# Substitutions in a nanobody against an archaeal DUF2283 protein

The target, a DUF2283 domain-containing protein from Archaea: MVKNYKFDYHHEVDSLFLYKKNGKSKGSVELGDLVFDFDYRLNLVGMQILNASSFIEEVSGEADVKELLKNLKKCEVKQTTNKNLMIIHITLTGIKKVQIPLTLPNIKYKSPSLAYA

The starting nanobody: QVQLQESGGGLVQAGGSLKLSCTASGLTSGIKVMGWFRQIARKKREFVASIEVRTGKTNYLDSVKGRFIISRDDAKNTLYLQMNSLKPEDTAVYYCAALVFDRGEDGFKSELYWGQGTQVTVSS

The predicted pose of the binder on its target:
């Protein structure tokens, strides 16, 4: 299910933050430059991306991502979970549309990563 | 909710060294990135260096690589910039910045805080 997320981009330090309007974090997972916040049902409610333009350029293959982020219009997030994996698809829309597929281990079945983070 | 206070600026001759400090106070547990920026007269504020608090990963402006060293003392909540081999072109007001991420009852908050700046003047 695709949901519209709010976003804050701090271009001075190249940090992008995506979040649900009324999201309440009950735990987080930190993986390098990424911080994921989840509610009690393990729905994503927030996500911080450090070095965001470089990360997104690498993952998407798109150029000029910093200009996209500075003028971002819309952020959409789709979360899909199967037995082994959690897949997070981010679509950023502005001067162009950039898609960012992310894959995480399914926390419920692999380990309580929230306990280790 | 975070206050930043710079110190260590001053006048130095070209080729010299200077060490800037920035002490963070207030609700500092949410700081994710700290950095140094500078404003050269009649130009926009530019990035100089940054450090990620958790990992220690650093980034530098190309023109200062090898001359400037960013570091942080976690116990003192103090950010440093060791500036070596200074050039007249490094003359600027240097600002400390901190990116704060907070998880509150009213939702998420991500804010960039700035210090007031310290003057560095490099004479030829």
């Amino acid at each position: 299910m695709v949901k519209n997320y709010k976003f804050d981009y701090h271009h001075e330090v190249d940090s992008l933050f995506l979040y649900k309007k009324n999201g309440k974090s009950k735990g987080s997972v930190e993986l390098g430059d990424l911080v994921f916040d989840f509610d009690y049902r393990l729905n994503l409610v927030g996500m911080q991306i450090l070095n965001a333009s470089s990360f997104i350029e690498e993952v998407s293959g798109e150029a000029d991502v910093k200009e996209l982020l500075k003028n971002l219009k819309k952020c959409e997030v789709k979360q899909t979970t199967n037995k082994n994996l959690m897949i997070i698809h981010i679509t950023l829309t502005g001067i162009k549309k950039v898609q960012i597929p992310l894959t995480l281990p399914n926390i419920k079945y692999k380990s309580p990563s929230l306990a280790y983070a | 909710q975070v206050q930043l206070q710079e110190s260590g600026g001053g006048l130095v001759q070209a080729g010299g060294s200077l060490k800037l400090s920035c002490t963070a106070s207030g609700l500092t547990s949410g700081i994710k990135v700290m950095g140094w920026f500078r404003q050269i007269a009649r130009k926009k504020r530019e990035f100089v260096a940054s450090i990620e608090v958790r990992t220690g990963k650093t980034n530098y402006l190309d023109s200062v690589k090898g001359r400037f060293i960013i570091s942080r003392d976690d116990a003192k909540n103090t950010l440093y910039l060791q500036m070596n081999s200074l050039k007249p072109e490094d003359t600027a007001v240097y600002y400390c910045a901190a990116l704060v991420f907070d998880r509150g009852e009213d939702g998420f908050k991500s804010e960039l805080y700035w210090g007031q700046g310290t003057q560095v003047t490099v004479s030829s």

The site spans target strands bearing Phe17, Tyr19, Asp37 and Leu50, and loops bearing Val13 and Asp33. Numbering is sequential along each chain, and residues are the nanobody's unless assigned to the target.

Structures and outcomes alike are computed, each effect coming from a comparison of predicted interfaces rather than from measurement. Each step alters the template, the best design so far, which stays unless a variant is said to replace it.

## Step 1: E111I

Q: Glu111 in CDR3 only grazes target His10. Is it true that E111I would leave binding unaffected?

A: Yes, predicted binding is essentially unchanged. Isoleucine grazes the same histidine, so charge probably matters little at this peripheral position.

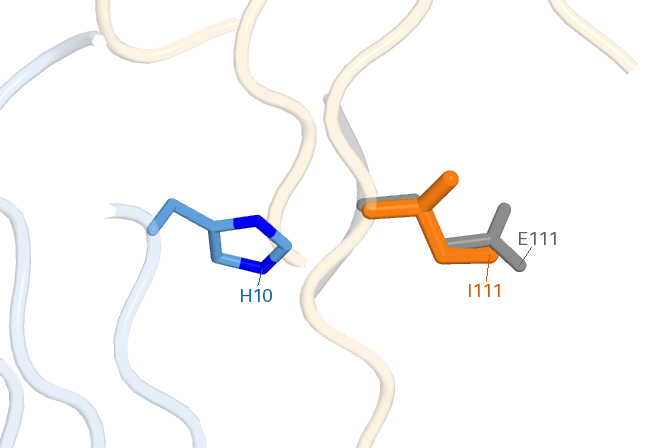
E111I beside target His10, with the old side chain gray, the new one orange and target residues blue. Only one of the repeated predictions is pictured each time, with dashes for its possible hydrogen bonds; the text counts only contacts that most of the models share.

## Step 2: L112F

Q: Leu112 in CDR3 rests against target Glu12 and Val13. Could L112F cost the binder some grip?

A: Yes, the predicted grip loosens. The ring trades target Glu12 for His10, and Lys57 loses its salt bridge to target Asp33. The extra bulk may shift the whole nanobody.

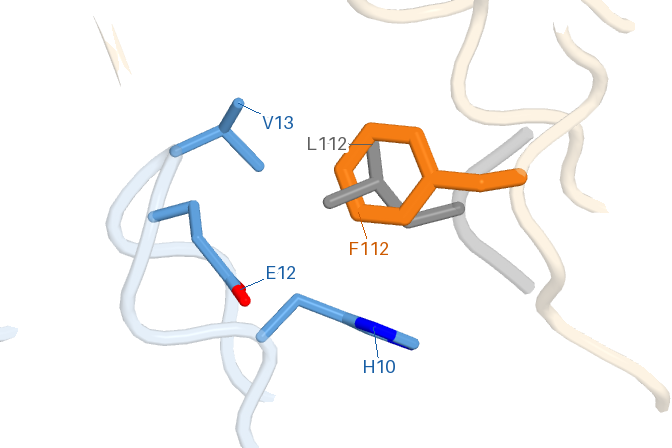
L112F with target His10, Glu12 and Val13.

## Step 3: F108H

Q: Phe108 in CDR3 nestles among target Phe17, Tyr19, Ser25, Asp37, Val45 and Gly46. Is F108H expected to keep, gain or lose binding?

A: It is likely to lose binding. Histidine reaches only target Tyr19 and Gly23, suggesting that a smaller, polar ring fills this partly hydrophobic patch poorly.

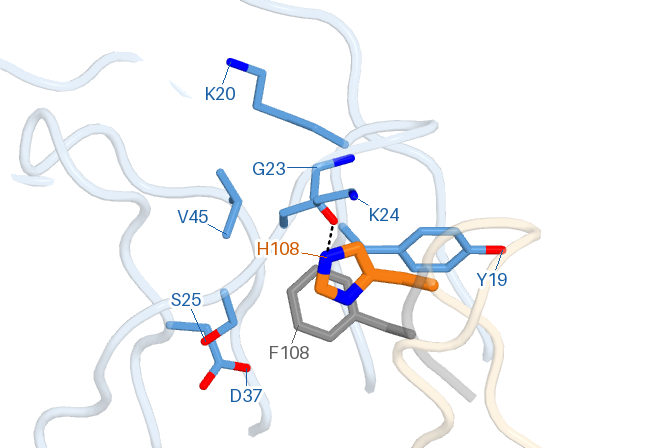
F108H with target residues including Tyr19, Gly23, Asp37 and Val45.

## Step 4: E52N and K57R

Q: In CDR2, Glu52 touches target Leu50 and hydrogen-bonds to target Asn51, close to target Asp33, which pairs with Lys57. Would E52N with K57R leave binding unaffected?

A: No, predicted binding rises, and this becomes the template. Asn52 hydrogen-bonds to target Asp33, Arg57 keeps the salt bridge, and Thr55 meets target Gly32. Relief of repulsion between two acids is plausible, but neither substitution is tested alone.

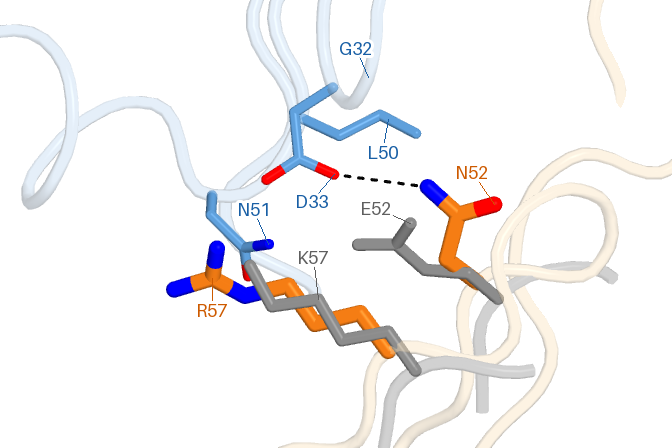
E52N and K57R with target Gly32, Asp33, Leu50 and Asn51.

## Step 5: L99R

Q: Leu99 in CDR3 lies against target His10 and Val13. Could L99R weaken the binder's hold?

A: Yes, the predicted hold weakens greatly. No reliable pose emerges, so the new contacts are unknown. A long, charged side chain probably fits badly where leucine sits.

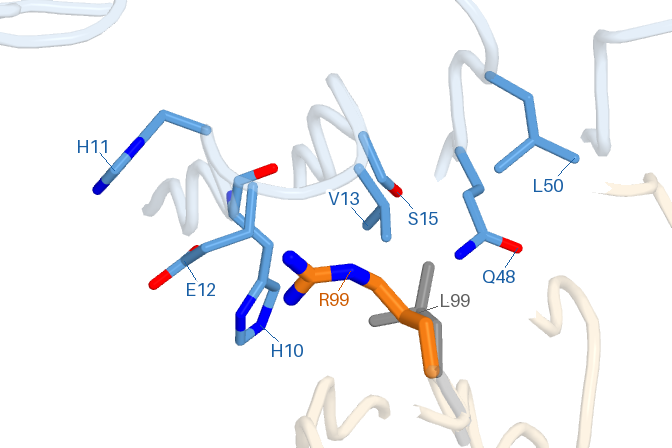
L99R, laid onto the template's pose, near target His10, Val13 and Leu50.

## Step 6: R57V

Q: Arg57 forms a salt bridge with target Asp33. Should R57V keep, gain or lose binding?

A: It is predicted to lose binding. Valine makes no lasting contact, presumably lacking the reach and positive charge that lysine and arginine both offer.

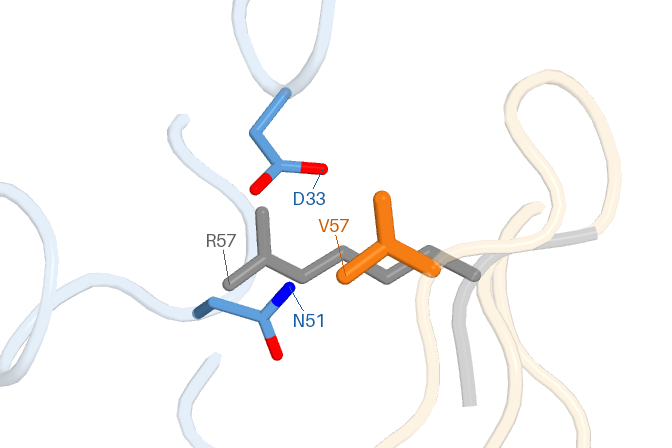
R57V with target Asp33 and Asn51.

## Step 7: F101L and R103K

Q: In CDR3, Phe101 contacts target Phe17, and Arg103 pairs with target Asp37. Is it true that F101L with R103K would leave binding unaffected?

A: No, predicted binding drops. Leu101 touches target Phe17 and Gln48, while Lys103 keeps the salt bridge and adds a hydrogen bond to target Ser28. These contacts do not explain the drop, and either substitution could be responsible.

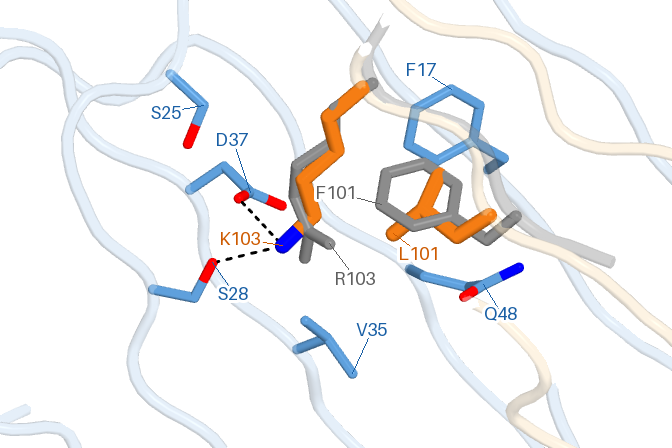
F101L and R103K with target Phe17, Ser28, Asp37 and Gln48.

## Step 8: G107L

Q: Gly107 in CDR3 brushes target Gly23. Could G107L cost the binder some grip?

A: Yes, the predicted grip loosens sharply. Leucine finds no stable partner, Phe108 leaves target Gly46, and Asn52 loses its bond to target Asp33. The loop may need a backbone shape that glycine adopts most easily.

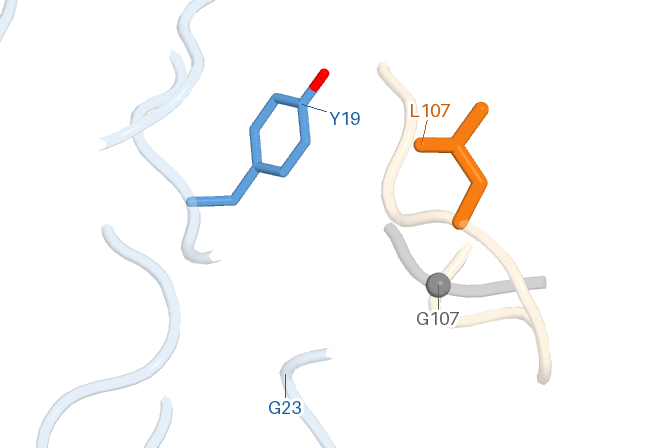
G107L with target Tyr19 and Gly23.

## Step 9: L99F and S110R

Q: Leu99 touches target His10 and Val13. Ser110, also in CDR3, touches target Phe17 and bonds through its backbone to target His10. Will L99F with S110R keep, gain or lose binding?

A: The pair is predicted to lose a great deal. Arg110 gains a salt bridge to target Asp8, but both positions lose target His10, and Phe101 leaves target Phe17. Crowding is plausible, though the two effects cannot be separated.

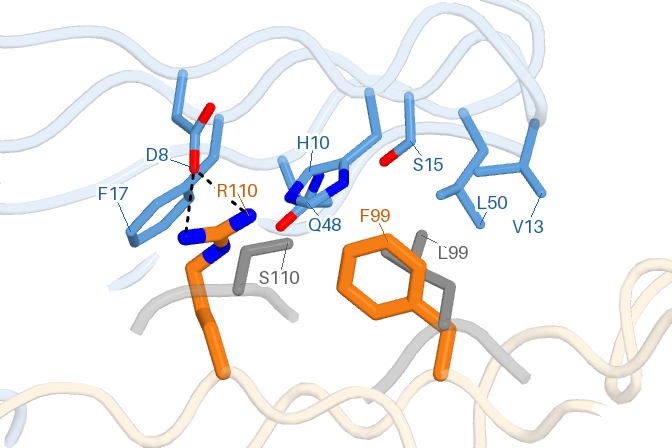
L99F and S110R with target Asp8, His10, Val13 and Phe17.

## Step 10: T55G

Q: Thr55 in CDR2 leans on target Gly32. Would T55G leave binding unaffected?

A: No, predicted binding rises, giving a new template. Glycine makes no persistent contact, Arg57 now touches target Asn51, and framework Trp114 leaves target Glu12. The contacts offer no clear reason, but glycine may let CDR2 turn more comfortably.

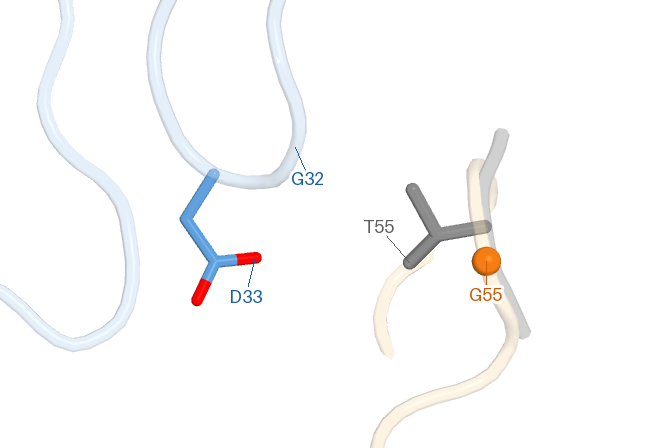
T55G with target Gly32 and Asp33.

## Step 11: S110T

Q: Ser110 hydrogen-bonds to target His10 and touches target Phe17. Could S110T weaken the binder's hold?

A: No, the predicted hold stays about the same. Threonine hydrogen-bonds to target Asp8 and His10 and still touches target Phe17, so either small hydroxyl side chain seems to serve.

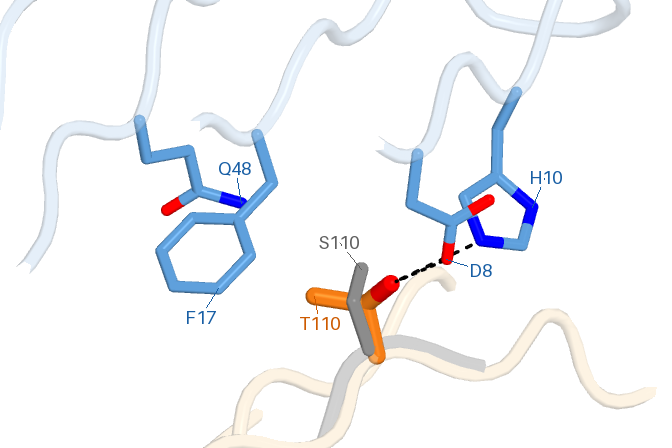
S110T with target Asp8, His10, Phe17 and Gln48.

## Step 12: K32V

Q: Lys32 in CDR1 forms a salt bridge with target Glu30. Is K32V expected to keep, gain or lose binding?

A: It is likely to gain, and it becomes the template. Valine only skims target Phe17, Gln48 and Leu50. However, Asn52 gains target Leu50, Leu99 gains target Phe17, and Arg54 bonds to the backbone of target Gly32, while some CDR3 contacts lapse. A compact side chain may let its neighbors settle better, with Arg54 still pairing with target Glu30.

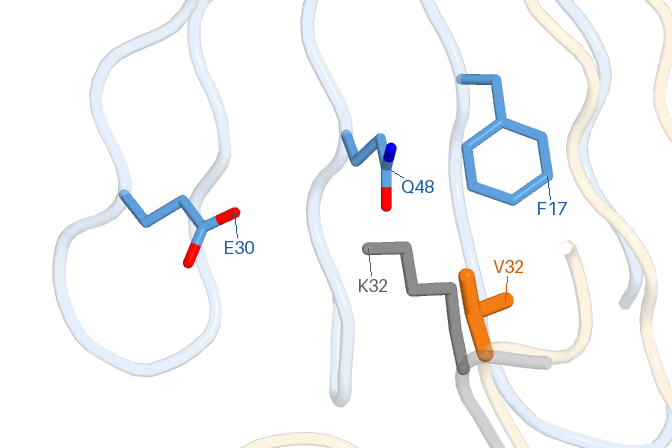
K32V with target Phe17, Glu30 and Gln48.

## Step 13: D106Y

Q: Asp106 in CDR3 has marginal contact with target Lys24. Is it true that D106Y would leave binding unaffected?

A: Yes, predicted binding is essentially unchanged. Tyrosine forms no consistent contact, suggesting that this position faces mostly solvent.

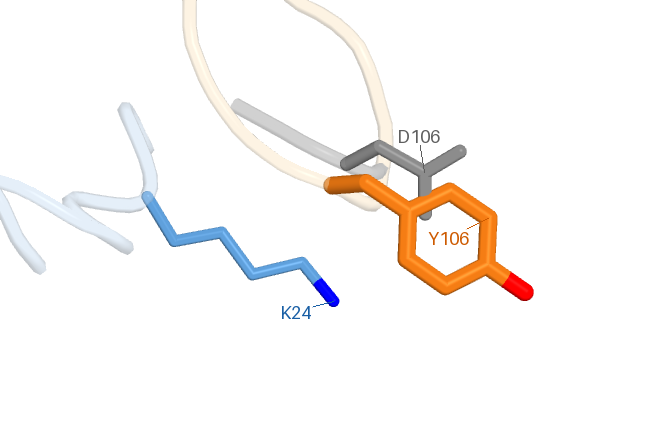
D106Y with target Lys24.

## Step 14: N52Y and F108Y

Q: Asn52 bonds to target Asp33 and touches target Leu50, while Phe108 fills the patch around target Tyr19 and Val45. Could N52Y with F108Y cost the binder some grip?

A: Yes, the predicted grip loosens greatly. Tyr52 bonds to target Asn51 instead of Asp33. Tyr108 bonds to target Asp37 but loses target Gly23, Ser25 and Val45. The new hydrogen bonds apparently fail to repay the disturbed fit, though neither substitution is isolated.

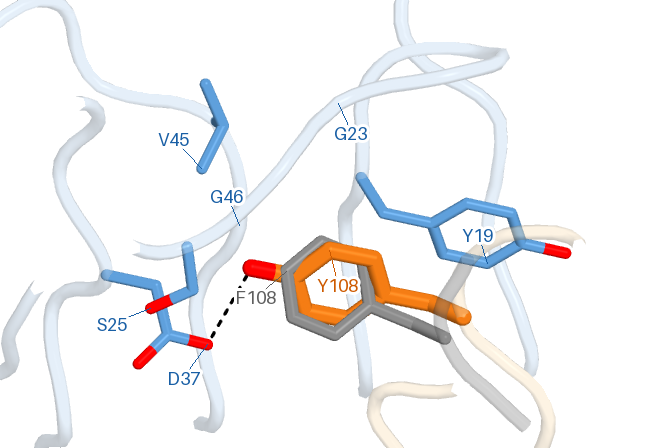
F108Y with target Tyr19, Gly23, Ser25, Asp37, Val45 and Gly46.

## Step 15: F101P

Q: Phe101 sits against target Phe17 and Gln48. Should F101P keep, gain or lose binding?

A: A large loss is predicted. Proline retains only target Gln48, and Leu99 also leaves target Phe17, although Phe108 regains it. Lost aromatic packing and a constrained backbone may both contribute.

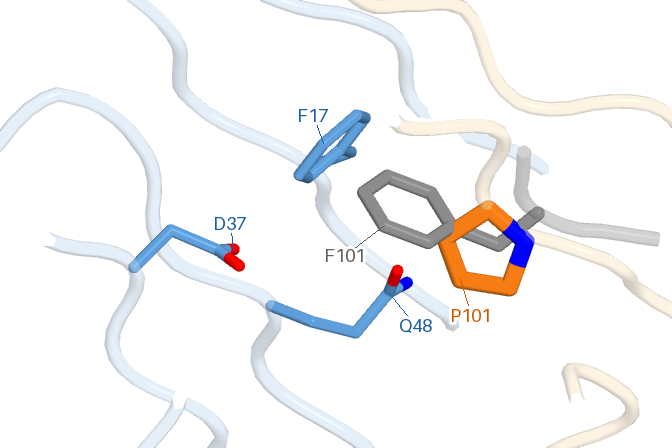
F101P with target Phe17, Asp37 and Gln48.

## Step 16: F108L and L112G

Q: Phe108 covers the patch around target Tyr19, and Leu112 touches target Glu12. Would F108L with L112G leave binding unaffected?

A: No, predicted binding drops. Leu108 keeps only target Tyr19 and Val45, Gly112 has no regular partner, and Asn52 loses its bond to target Asp33. Reduced packing at either position could account for it.

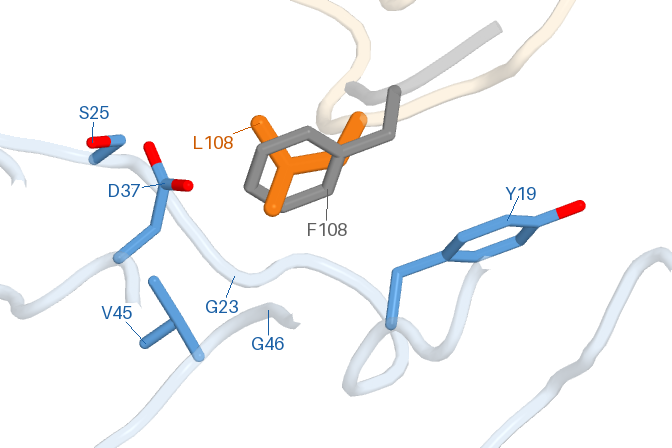
F108L with target Tyr19, Gly23, Ser25, Asp37, Val45 and Gly46.

## What this target wants

The best design comes from step 12 and carries K32V, E52N, T55G and K57R. It is predicted to bind far better than the start, with a confidently modelled interface.

Its sequence: QVQLQESGGGLVQAGGSLKLSCTASGLTSGIVVMGWFRQIARKKREFVASINVRGGRTNYLDSVKGRFIISRDDAKNTLYLQMNSLKPEDTAVYYCAALVFDRGEDGFKSELYWGQGTQVTVSS

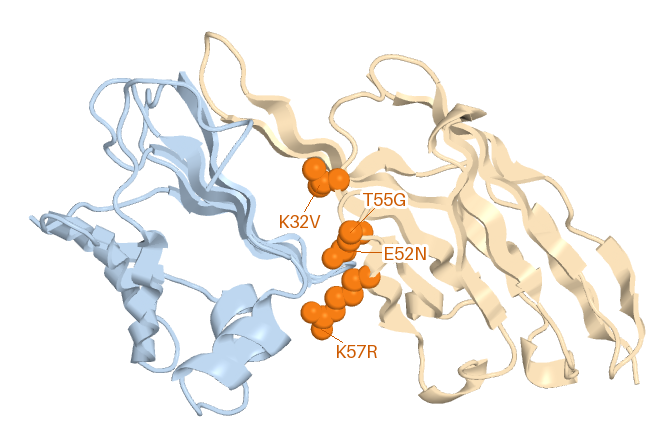
The final complex, target pale blue and nanobody pale orange, with side chains that differ from the start as orange spheres.

The predictions favor keeping CDR3's hydrophobic core: Leu99 against target His10 and Val13, Phe101 against target Phe17, and Phe108 across target Tyr19 and Val45. They also favor glycine at 107, serine or threonine at 110, and leucine at 112. Positions 106 and 111 tolerate the substitutions tried.

Around this core, the modelled interface pairs Arg54, Arg57 and Arg103 with target Glu30, Asp33 and Asp37, respectively. The predictions favor neutral asparagine at 52 alongside Arg57, glycine at 55 and compact valine at 32. Val33, Asn59 and framework Phe37 also make contact but go untested.

The predictions argue against arginine at 99, proline at 101, histidine at 108, added bulk at 107 or 112, and removing the positive charge at 57. On this target, an extra salt bridge or hydrogen bond appears to be a poor trade for close packing.